Mutations in a nanobody designed against an HxlR-type helix-turn-helix protein

A proline, flanked by valine and leucine, marks a hydrophobic loop on the target, an HTH hxlR-type domain-containing protein from Bacteroidota. The rest of the site spans neighboring strands and helices that carry several arginines and a lysine. The binder is a 115-residue nanobody (VHH), and both chains are numbered sequentially, without an antibody numbering scheme.

Target sequence: MSRIKETSTNFENKNFILSECNETFAISVIRGQWTLLLCCQISLGKKRFSELRTAIPNITDRMLAHELKRMEQNKLITRTVYKEVPLRVEYELTSIAKELIPILEELGAWGKRHRGEIAHNQMSK

Starting nanobody: QVQLVESGGGLVQAGGSLRLSCAASGFDLDPYESAWYRQAPGKEREWVAAIDGDGDETKYADSVKGRFTISRDNAKNTVYLQMNSLKPEDTAVYYCYVDSSPGYWGQGTQVTVSA

Predicted structure:
């Protein structure tokens, strides 16, 4: 059985195969400059926008808001608005995201073991 | 200088409408949660409505649901409160709050609804 043709049909079949790959789907959910770090910080008990902003010195308020919105849309966090004076907004990991934490720790361990071999410049350290 | 300036208050008869504006200067509203509060004489300040930074999610106090609409226009750096079907019990000073770090309050605008 030969492979699929190279035309638009080949493109459609390639996209179908990629959409069925669970690893590719998982990467698409956690992909993002700040997603993994935010998961980690929230898992450590940070709940407020200001706490997360302080915990990640290189993130801007606009980047943080964008990433939190994306994480909420991907069901990694929930956002609760408390009707207080002044308003209080808190973020928490969902059960789906809590399942990711040990998986991300293993991914981090792999990264630690191989950083030197894979990275070409000193800024990667 | 960071400032929030509310406008659009005034005197209106019951059943009428007003649109409040909260214009921000010195910072961008875009990433931040914003809310309207109100305080009637002799009462505690109470939450009225809230809107997230891009305007996708809104929430309302039960006393104003269906009558008030919060919205935002990030290009104009302004949050709005459209108040319809006003009642005398809506009489209060209305305050804008932006949950930035640190949070900021406006000076307030008076809304008076006569019977």
């Amino acid at each position: 059985m030969s492979r699929i043709k190279e035309t638009s049909t080949n493109f459609e079949n390639k996209n179908f195969i990629l959409s069925e790959c669970n690893e590719t789907f998982a990467i698409s959910v956690i992909r993002g400059q700040w997603t993994l770090l935010l998961c980690c910080q929230i898992s450590l008990g940070k709940k407020r926008f200001s706490e997360l902003r302080t915990a990640i010195p290189n993130i801007t308020d606009r980047m943080l808001a964008h990433e939190l919105k994306r994480m909420e849309q991907n069901k990694l966090i929930t956002r609760t608005v408390y009707k207080e004076v002044p308003l209080r907004v808190e973020y928490e990991l969902t059960s789906i995201a809590k399942e990711l934490i040990p998986i991300l720790e293993e991914l981090g361990a792999w990264g630690k073991r191989h950083r030197g071999e894979i990275a070409h410049n000193q800024m990667s350290k | 200088q960071v400032q929030l300036v509310e406008s659009g208050g005034g005197l209106v008869q019951a059943g009428g409408s007003l649109r409040l504006s909260c214009a921000a200067s010195g910072f961008d509203l875009d990433p931040y949660e914003s809310a309207w509060y109100r305080q009637a004489p002799g009462k505690e300040r109470e939450w009225v409505a809230a809107i997230d930074g891009d305007g996708d999610e809104t929430k309302y106090a039960d006393s104003v649901k269906g009558r008030f609409t919060i919205s935002r226009d990030n290009a104009k750096n302004t949050v709005y409160l459209q108040m319809n079907s006003l009642k005398p019990e809506d009489t209060a000073v209305y305050y804008c709050y932006v949950d930035s770090s640190p949070g900021y309050w406006g000076q307030g605008t008076q809304v008076t609804v006569s019977a």

In the starting model, nanobody residues Y37, R45, W47, Y97 and W105 surround the target's K83–L87 loop. CDR1 meets the target's D61, R62 and R79, while acidic residues in CDR2 face its K69 and R79. All structures and effects described here come from computation, and none has been measured in an experiment. Each round mutates the parent, meaning the best design so far, and is compared with it.

Round 1. Y97->V, in CDR3, is predicted to diminish binding sharply. In the parent, the tyrosine rests against P86 and L87 of the target loop. The variant cannot be placed reliably on the target, so its contacts are unknown. Valine is much shorter and lacks the flat ring that stacks well against proline, which may explain the loss. The parent is kept.

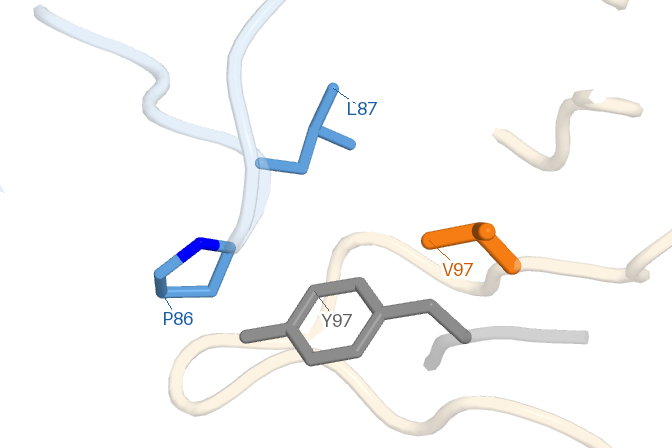
Y97->V beside target P86 and L87, with the old side chain in gray, the new one in orange and target residues in blue. Throughout, dashed lines are the polar contacts of just the one model drawn; the description keeps to bonds found in a majority of the models.

Round 2. With D52->N, in CDR2, predicted affinity is essentially unchanged. The aspartate forms a salt bridge with target K69, whereas the neutral asparagine only grazes K69 and R79. Nanobody D56 also stops packing against K69. The bridge from position 52 appears dispensable, perhaps because other CDR2 acids lie near the same lysine. The mutation is not carried forward.

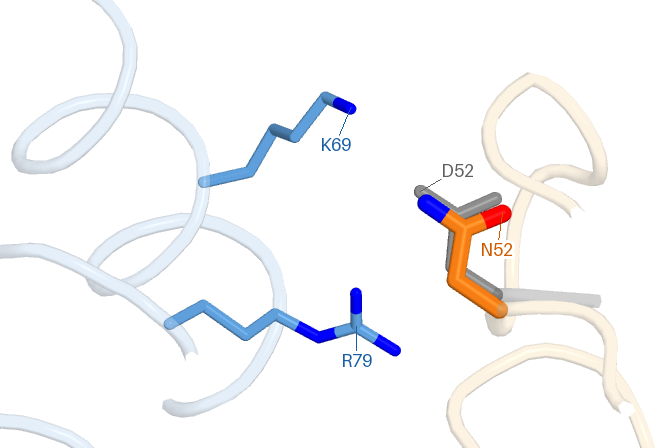
D52->N with target K69 and R79.

Round 3. E33->L + D52->S decreases predicted affinity. E33, in CDR1, pairs with target R79 and lies against L87 and V89, but leucine hardly reaches any of them. S52 gives up the bridge to K69. Elsewhere, nanobody Y37 and Y97 lose packing against target E84 and L87, respectively, while W47 gains L87 and the S101 backbone hydrogen-bonds to target R53. The missing charge opposite R79 is a plausible cause, although the pair does not isolate it. The parent stands.

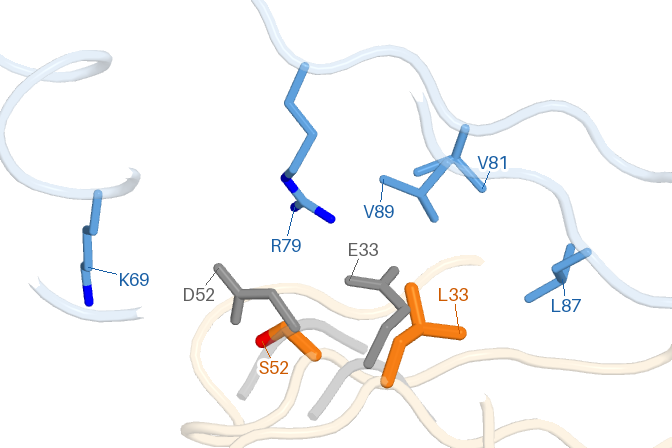
E33->L + D52->S with target K69, R79, V81, L87 and V89.

Round 4. For Y32->H + D54->P, predicted affinity decreases steeply. In the parent, Y32 of CDR1 lies against target D61 and hydrogen-bonds to it, and D54 of CDR2 pairs with target K69. No dependable arrangement emerges for the variant. Histidine may be too short to replace the tyrosine, and proline both removes a charge and restricts the backbone, so either could be responsible. Neither is retained.

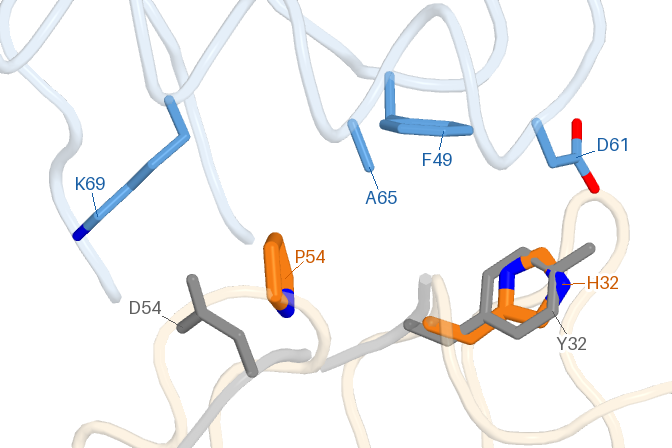
Y32->H + D54->P with target F49, D61, A65 and K69.

Round 5. D52->T + D54->Q is predicted to diminish binding greatly. Both aspartates form salt bridges with target K69 in the parent, and both replacements are neutral. The variant's position on the target is uncertain. Since round 2 tolerates a neutral residue at 52, the cause may be the change at 54, the combined loss of charge or a poor fit of the branched threonine. The parent is unchanged.

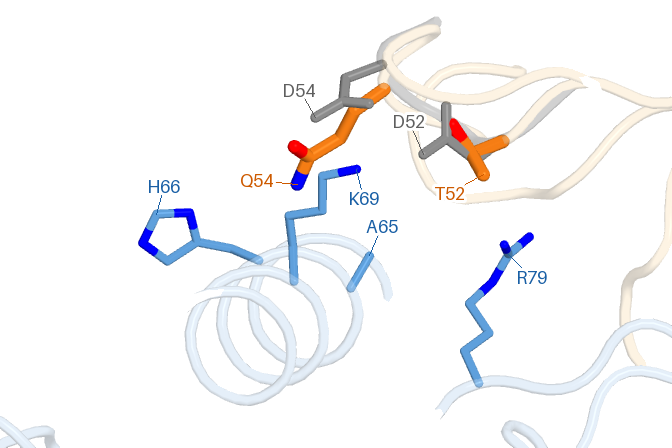
D52->T + D54->Q, laid onto the parent's pose, with target A65, H66, K69 and R79.

Round 6. With E57->D, in CDR2, predicted affinity increases. The glutamate pairs with target R79 but also comes close to target E72, which has the same charge. Aspartate, shorter by one methylene, keeps the salt bridge without approaching E72, and this probably relieves repulsion. Nanobody D28 also gains a salt bridge to target R62. This variant becomes the parent.

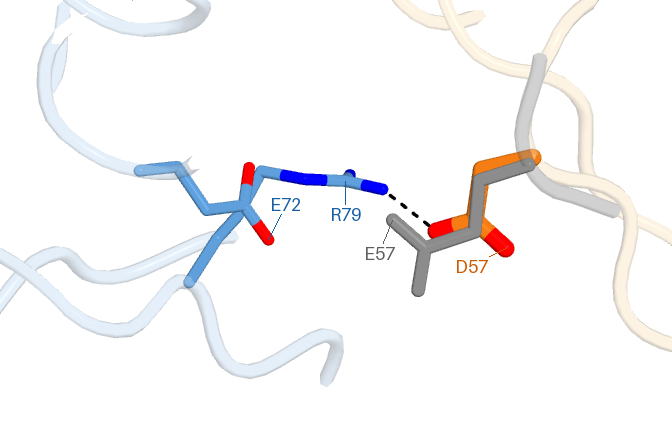
E57->D with target E72 and R79.

Round 7. D28->P + E33->D, both in CDR1, is predicted to boost binding. P28 gives up the recent bridge to target R62 and has no consistent partner. D33 keeps the bridge to target R79 but loses the glutamate's packing against L87 and V89. These losses do not explain the gain. Proline may stiffen the loop, or the shorter acid may hold R79 with less flexibility, but their contributions cannot be separated. Both mutations are carried forward.

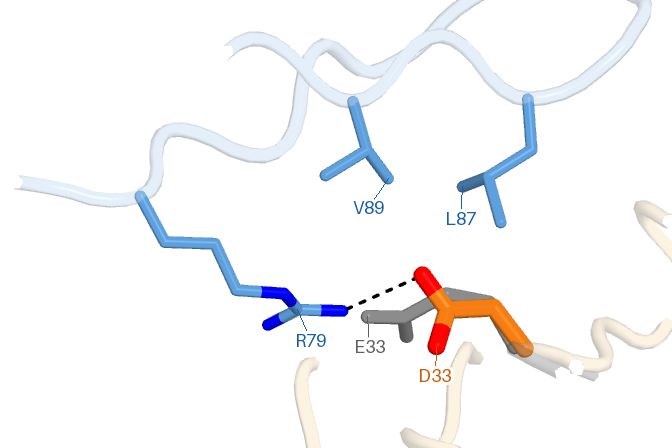
E33->D with target R79, L87 and V89.

Round 8. Predicted affinity for P31->L + D54->E decreases. P31, in CDR1, fits against target D61, R62 and A65, and leucine retains only D61 and R62. E54 still touches target K69 but no longer forms a salt bridge, so keeping the charge does not guarantee keeping the pairing. New contacts from nanobody D33 to target V89 and from the S101 backbone to target R53 evidently do not compensate. Either mutation could account for the decrease, and both are dropped.

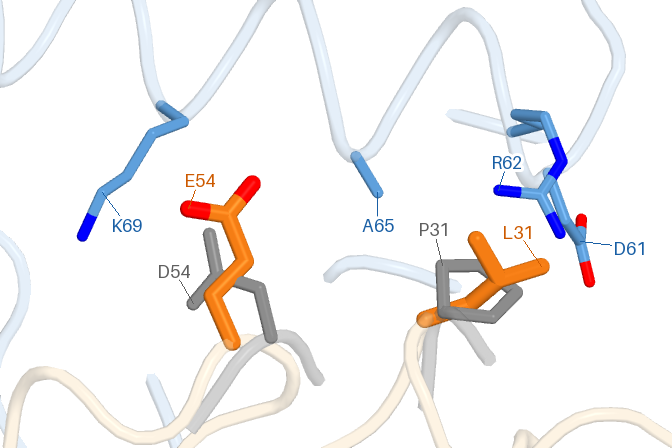
P31->L + D54->E with target D61, R62, A65 and K69.

Round 9. Y97->L is predicted to diminish binding severely. The tyrosine's packing against target P86 and L87 is at stake again, and the modelled complex is too uncertain to show what replaces it. Leucine is longer than valine yet also fares poorly, suggesting that hydrophobicity alone does not substitute for the ring. The parent keeps Y97.

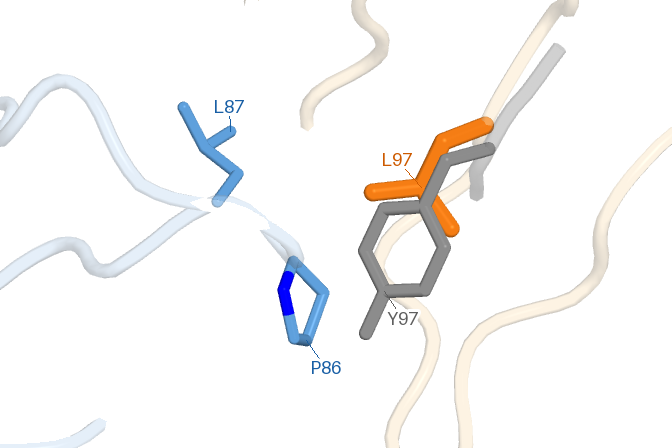
Y97->L with target P86 and L87.

Round 10. A35->M + Y97->V produces a large decrease in predicted affinity. Nanobody A35 sits just within reach of target L87, near the surface that Y97 covers. Methionine could in principle fill some of the space left by the tyrosine, but the variant has no reliable placement. The result resembles Y97->V alone and says little about methionine itself. Neither mutation is adopted.

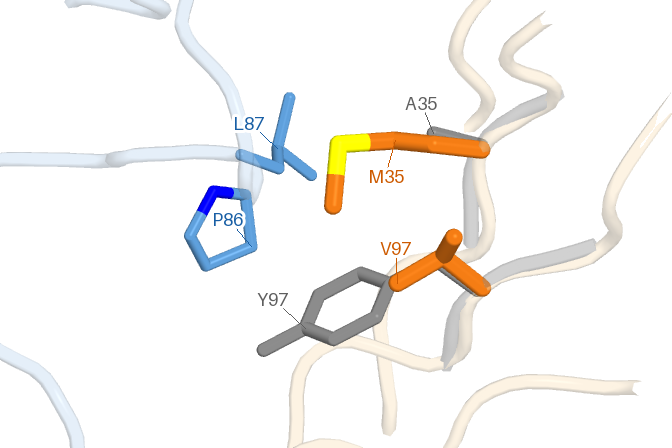
A35->M + Y97->V, laid onto the parent's pose, with target P86 and L87.

Round 11. With Y32->F + D33->I, predicted affinity decreases strongly. F32 lies against target F49 and D61 but lacks the hydroxyl for a hydrogen bond to D61. I33 exchanges the R79 salt bridge for hydrophobic contact with target V81, L87 and V89. Nanobody D52 now pairs with target R79 and D99 with target R48, while P31 loses R62. The added packing seems a poor trade for the original polar interactions, though the mutations cannot be ranked individually. The parent remains.

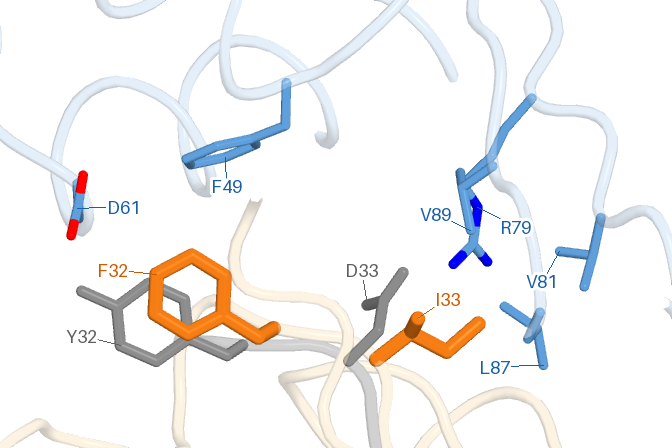
Y32->F + D33->I with target F49, D61, R79, V81, L87 and V89.

Round 12. L29->I + G53->P is predicted to boost binding. Neither position, in CDR1 and CDR2 respectively, contacts the target consistently before or after mutation. Nearby, nanobody P28 and D30 gain packing against target R62 and Y32 against target F49, while P31 loses target A65. The effect is presumably indirect: isoleucine may reposition CDR1, and proline may stiffen CDR2 where glycine allowed movement. Neither can be credited alone, and the pair enters the parent.

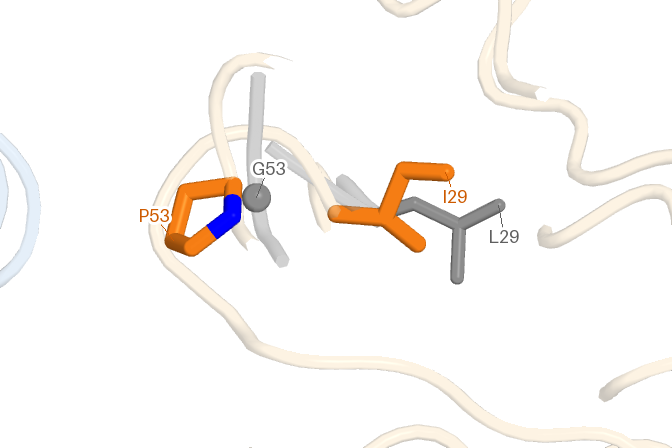
L29->I + G53->P, with no target residue close enough to be drawn.

Round 13. P28->T + D52->S leaves predicted affinity about the same. Threonine replaces the proline's packing against target R62 with a hydrogen bond. Serine loses the bridge to target K69 and only brushes R79, and nanobody A35 settles against target L87. The changes may each be minor or may offset one another. The parent is retained.

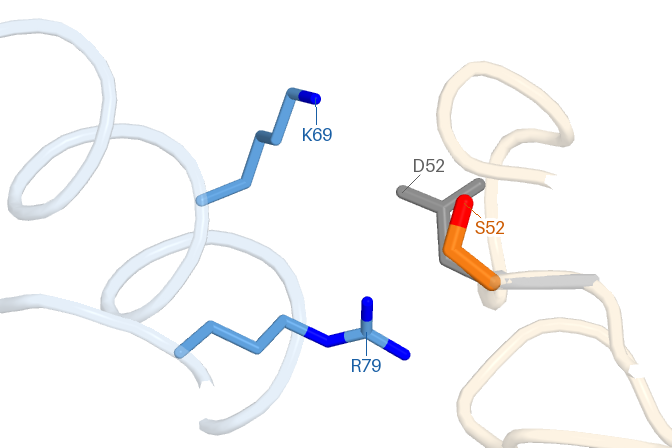
D52->S with target K69 and R79.

Round 14. D30->P + P31->D, which swaps adjacent CDR1 residues, is predicted to diminish binding substantially. D30 lies against target R62 and forms a salt bridge with it, whereas P30 has no lasting contact. D31 still touches target D61 and R62 but does not restore the bridge, and it brings an acid near D61. Nanobody P28 also loses R62, and the S100 backbone loses its hydrogen bond to target R53. The placement of the charge and the proline appears to matter even at constant composition. The swap is discarded.

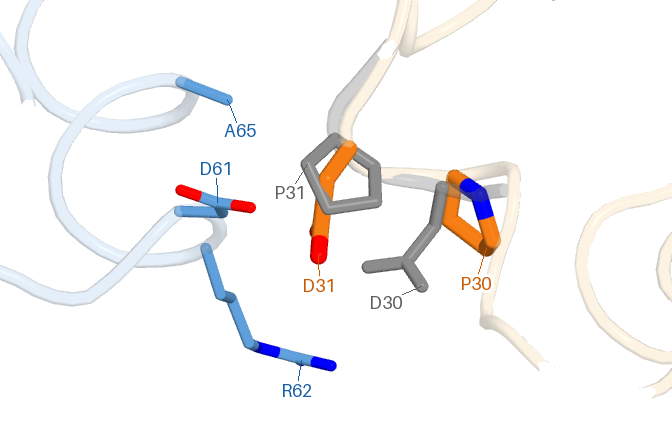
D30->P + P31->D with target D61, R62 and A65.

Round 15. For D30->Y + D56->N, predicted affinity decreases. Y30 remains against target R62 but cannot form the salt bridge, and N56, in CDR2, loses both the packing and the bridge that D56 makes with target K69. Nanobody P28 and Y32 lose target R62 and F49, while P31 and A35 gain target A65 and L87. Removing acids opposite basic residues is the likely cost, with the share of each unknown. The parent stays.

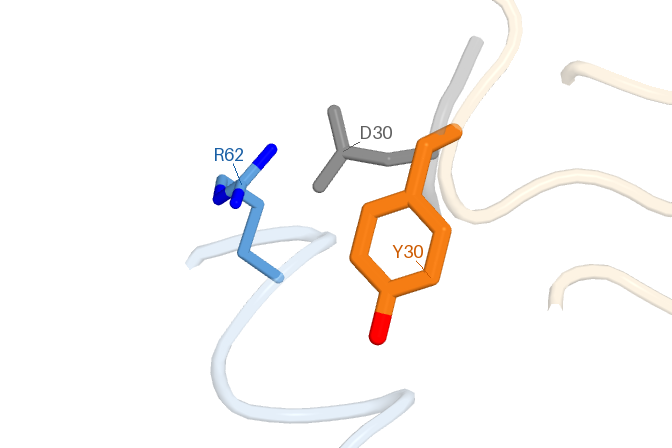
D30->Y with target R62.

Round 16. Y32->K is predicted to diminish binding. The tyrosine lies against target F49 and D61 and hydrogen-bonds to D61, while lysine offers only a salt bridge to D61. Nanobody P28 loses target R62 and the S100 backbone loses target R53, although P31 gains A65. A ring with a hydroxyl seems to suit this partly aromatic, partly acidic spot better than a flexible cation, which would also sit near target arginines. Y32 is kept.

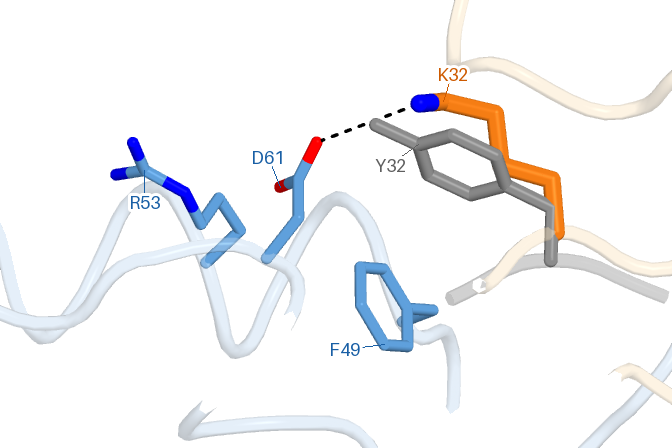
Y32->K with target F49, R53 and D61.

Round 17. With D52->S alone, predicted affinity shows no appreciable change. As in round 13, the bridge to target K69 disappears, serine skims R79, and nanobody A35 meets target L87. This suggests that P28->T is also roughly neutral. It further points to E33->L as the main cost in round 3, although that round has a different parent. The mutation is not adopted.

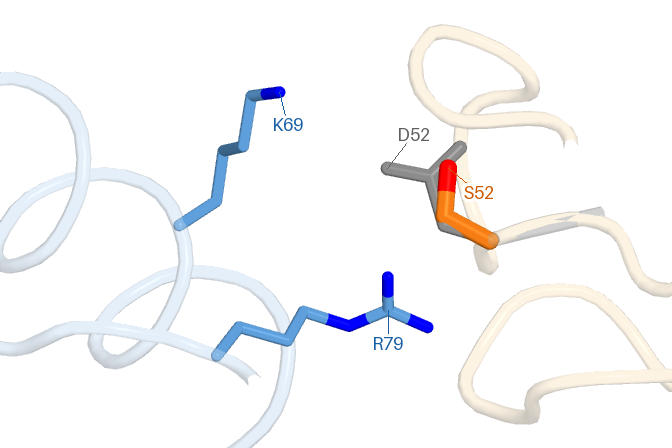
D52->S with target K69 and R79.

Round 18. Y97->I decreases predicted affinity. Isoleucine makes only marginal contact with target P86 and L87, which the tyrosine covers. Target L87 also loses nanobody A50 and gains A35. The decrease is milder than with valine or leucine, but the parents differ, so isoleucine is not necessarily the better substitute. All three results fit a preference for the larger aromatic side chain. The parent is kept.

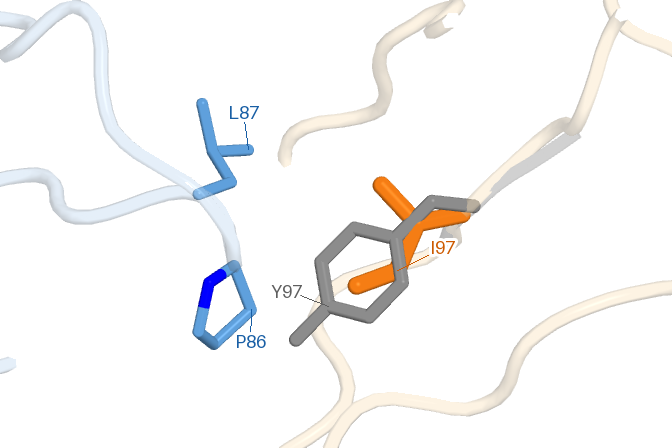
Y97->I with target P86 and L87.

The best design is the one from round 12, carrying D28->P + L29->I + E33->D + G53->P + E57->D. Its predicted affinity is far higher than that of the starting nanobody, and its interface is modelled with confidence.

Final nanobody: QVQLVESGGGLVQAGGSLRLSCAASGFPIDPYDSAWYRQAPGKEREWVAAIDPDGDDTKYADSVKGRFTISRDNAKNTVYLQMNSLKPEDTAVYYCYVDSSPGYWGQGTQVTVSA

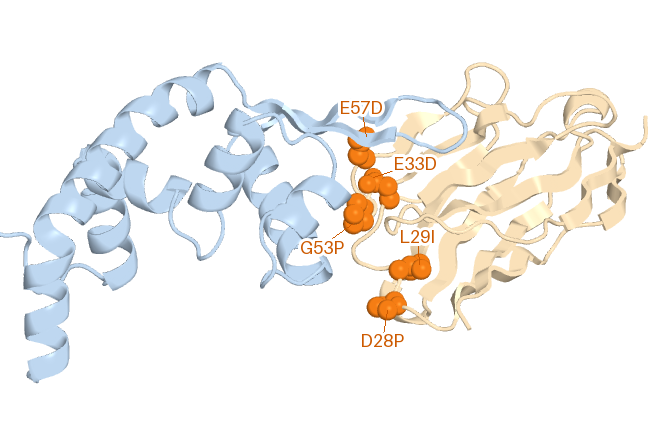
The final complex, with the target in pale blue, the nanobody in pale orange and side chains that differ from the start as orange spheres.

The predictions favor a binder that covers the target's hydrophobic loop with aromatic side chains and meets its basic residues with well-placed acids. The clearest preference is for tyrosine at nanobody position 97, against target P86 and L87. Framework residues Y37, R45, W47 and W105 enclose the same loop, though their importance is untested. Tyrosine is also favored at 32, where it reaches target F49 and hydrogen-bonds to D61.

Opposite target R79, the predictions favor aspartate at nanobody position 57, short enough to avoid target E72, and, on evidence from paired mutations only, an acid at 33. Paired mutations likewise support keeping D30 and P31 beside target R62, and D54 and D56 near target K69, although D54 is not among the final model's contacts. Position 52 tolerates serine or asparagine, so not every salt bridge is needed. Prolines at 28 and 53 and isoleucine at 29 accompany predicted gains, possibly by shaping the loops. The changes to avoid are smaller aliphatic residues at 97, lysine at 32, hydrophobic replacements for the acid at 33, and removing several of the acids that face R62 and K69 at once.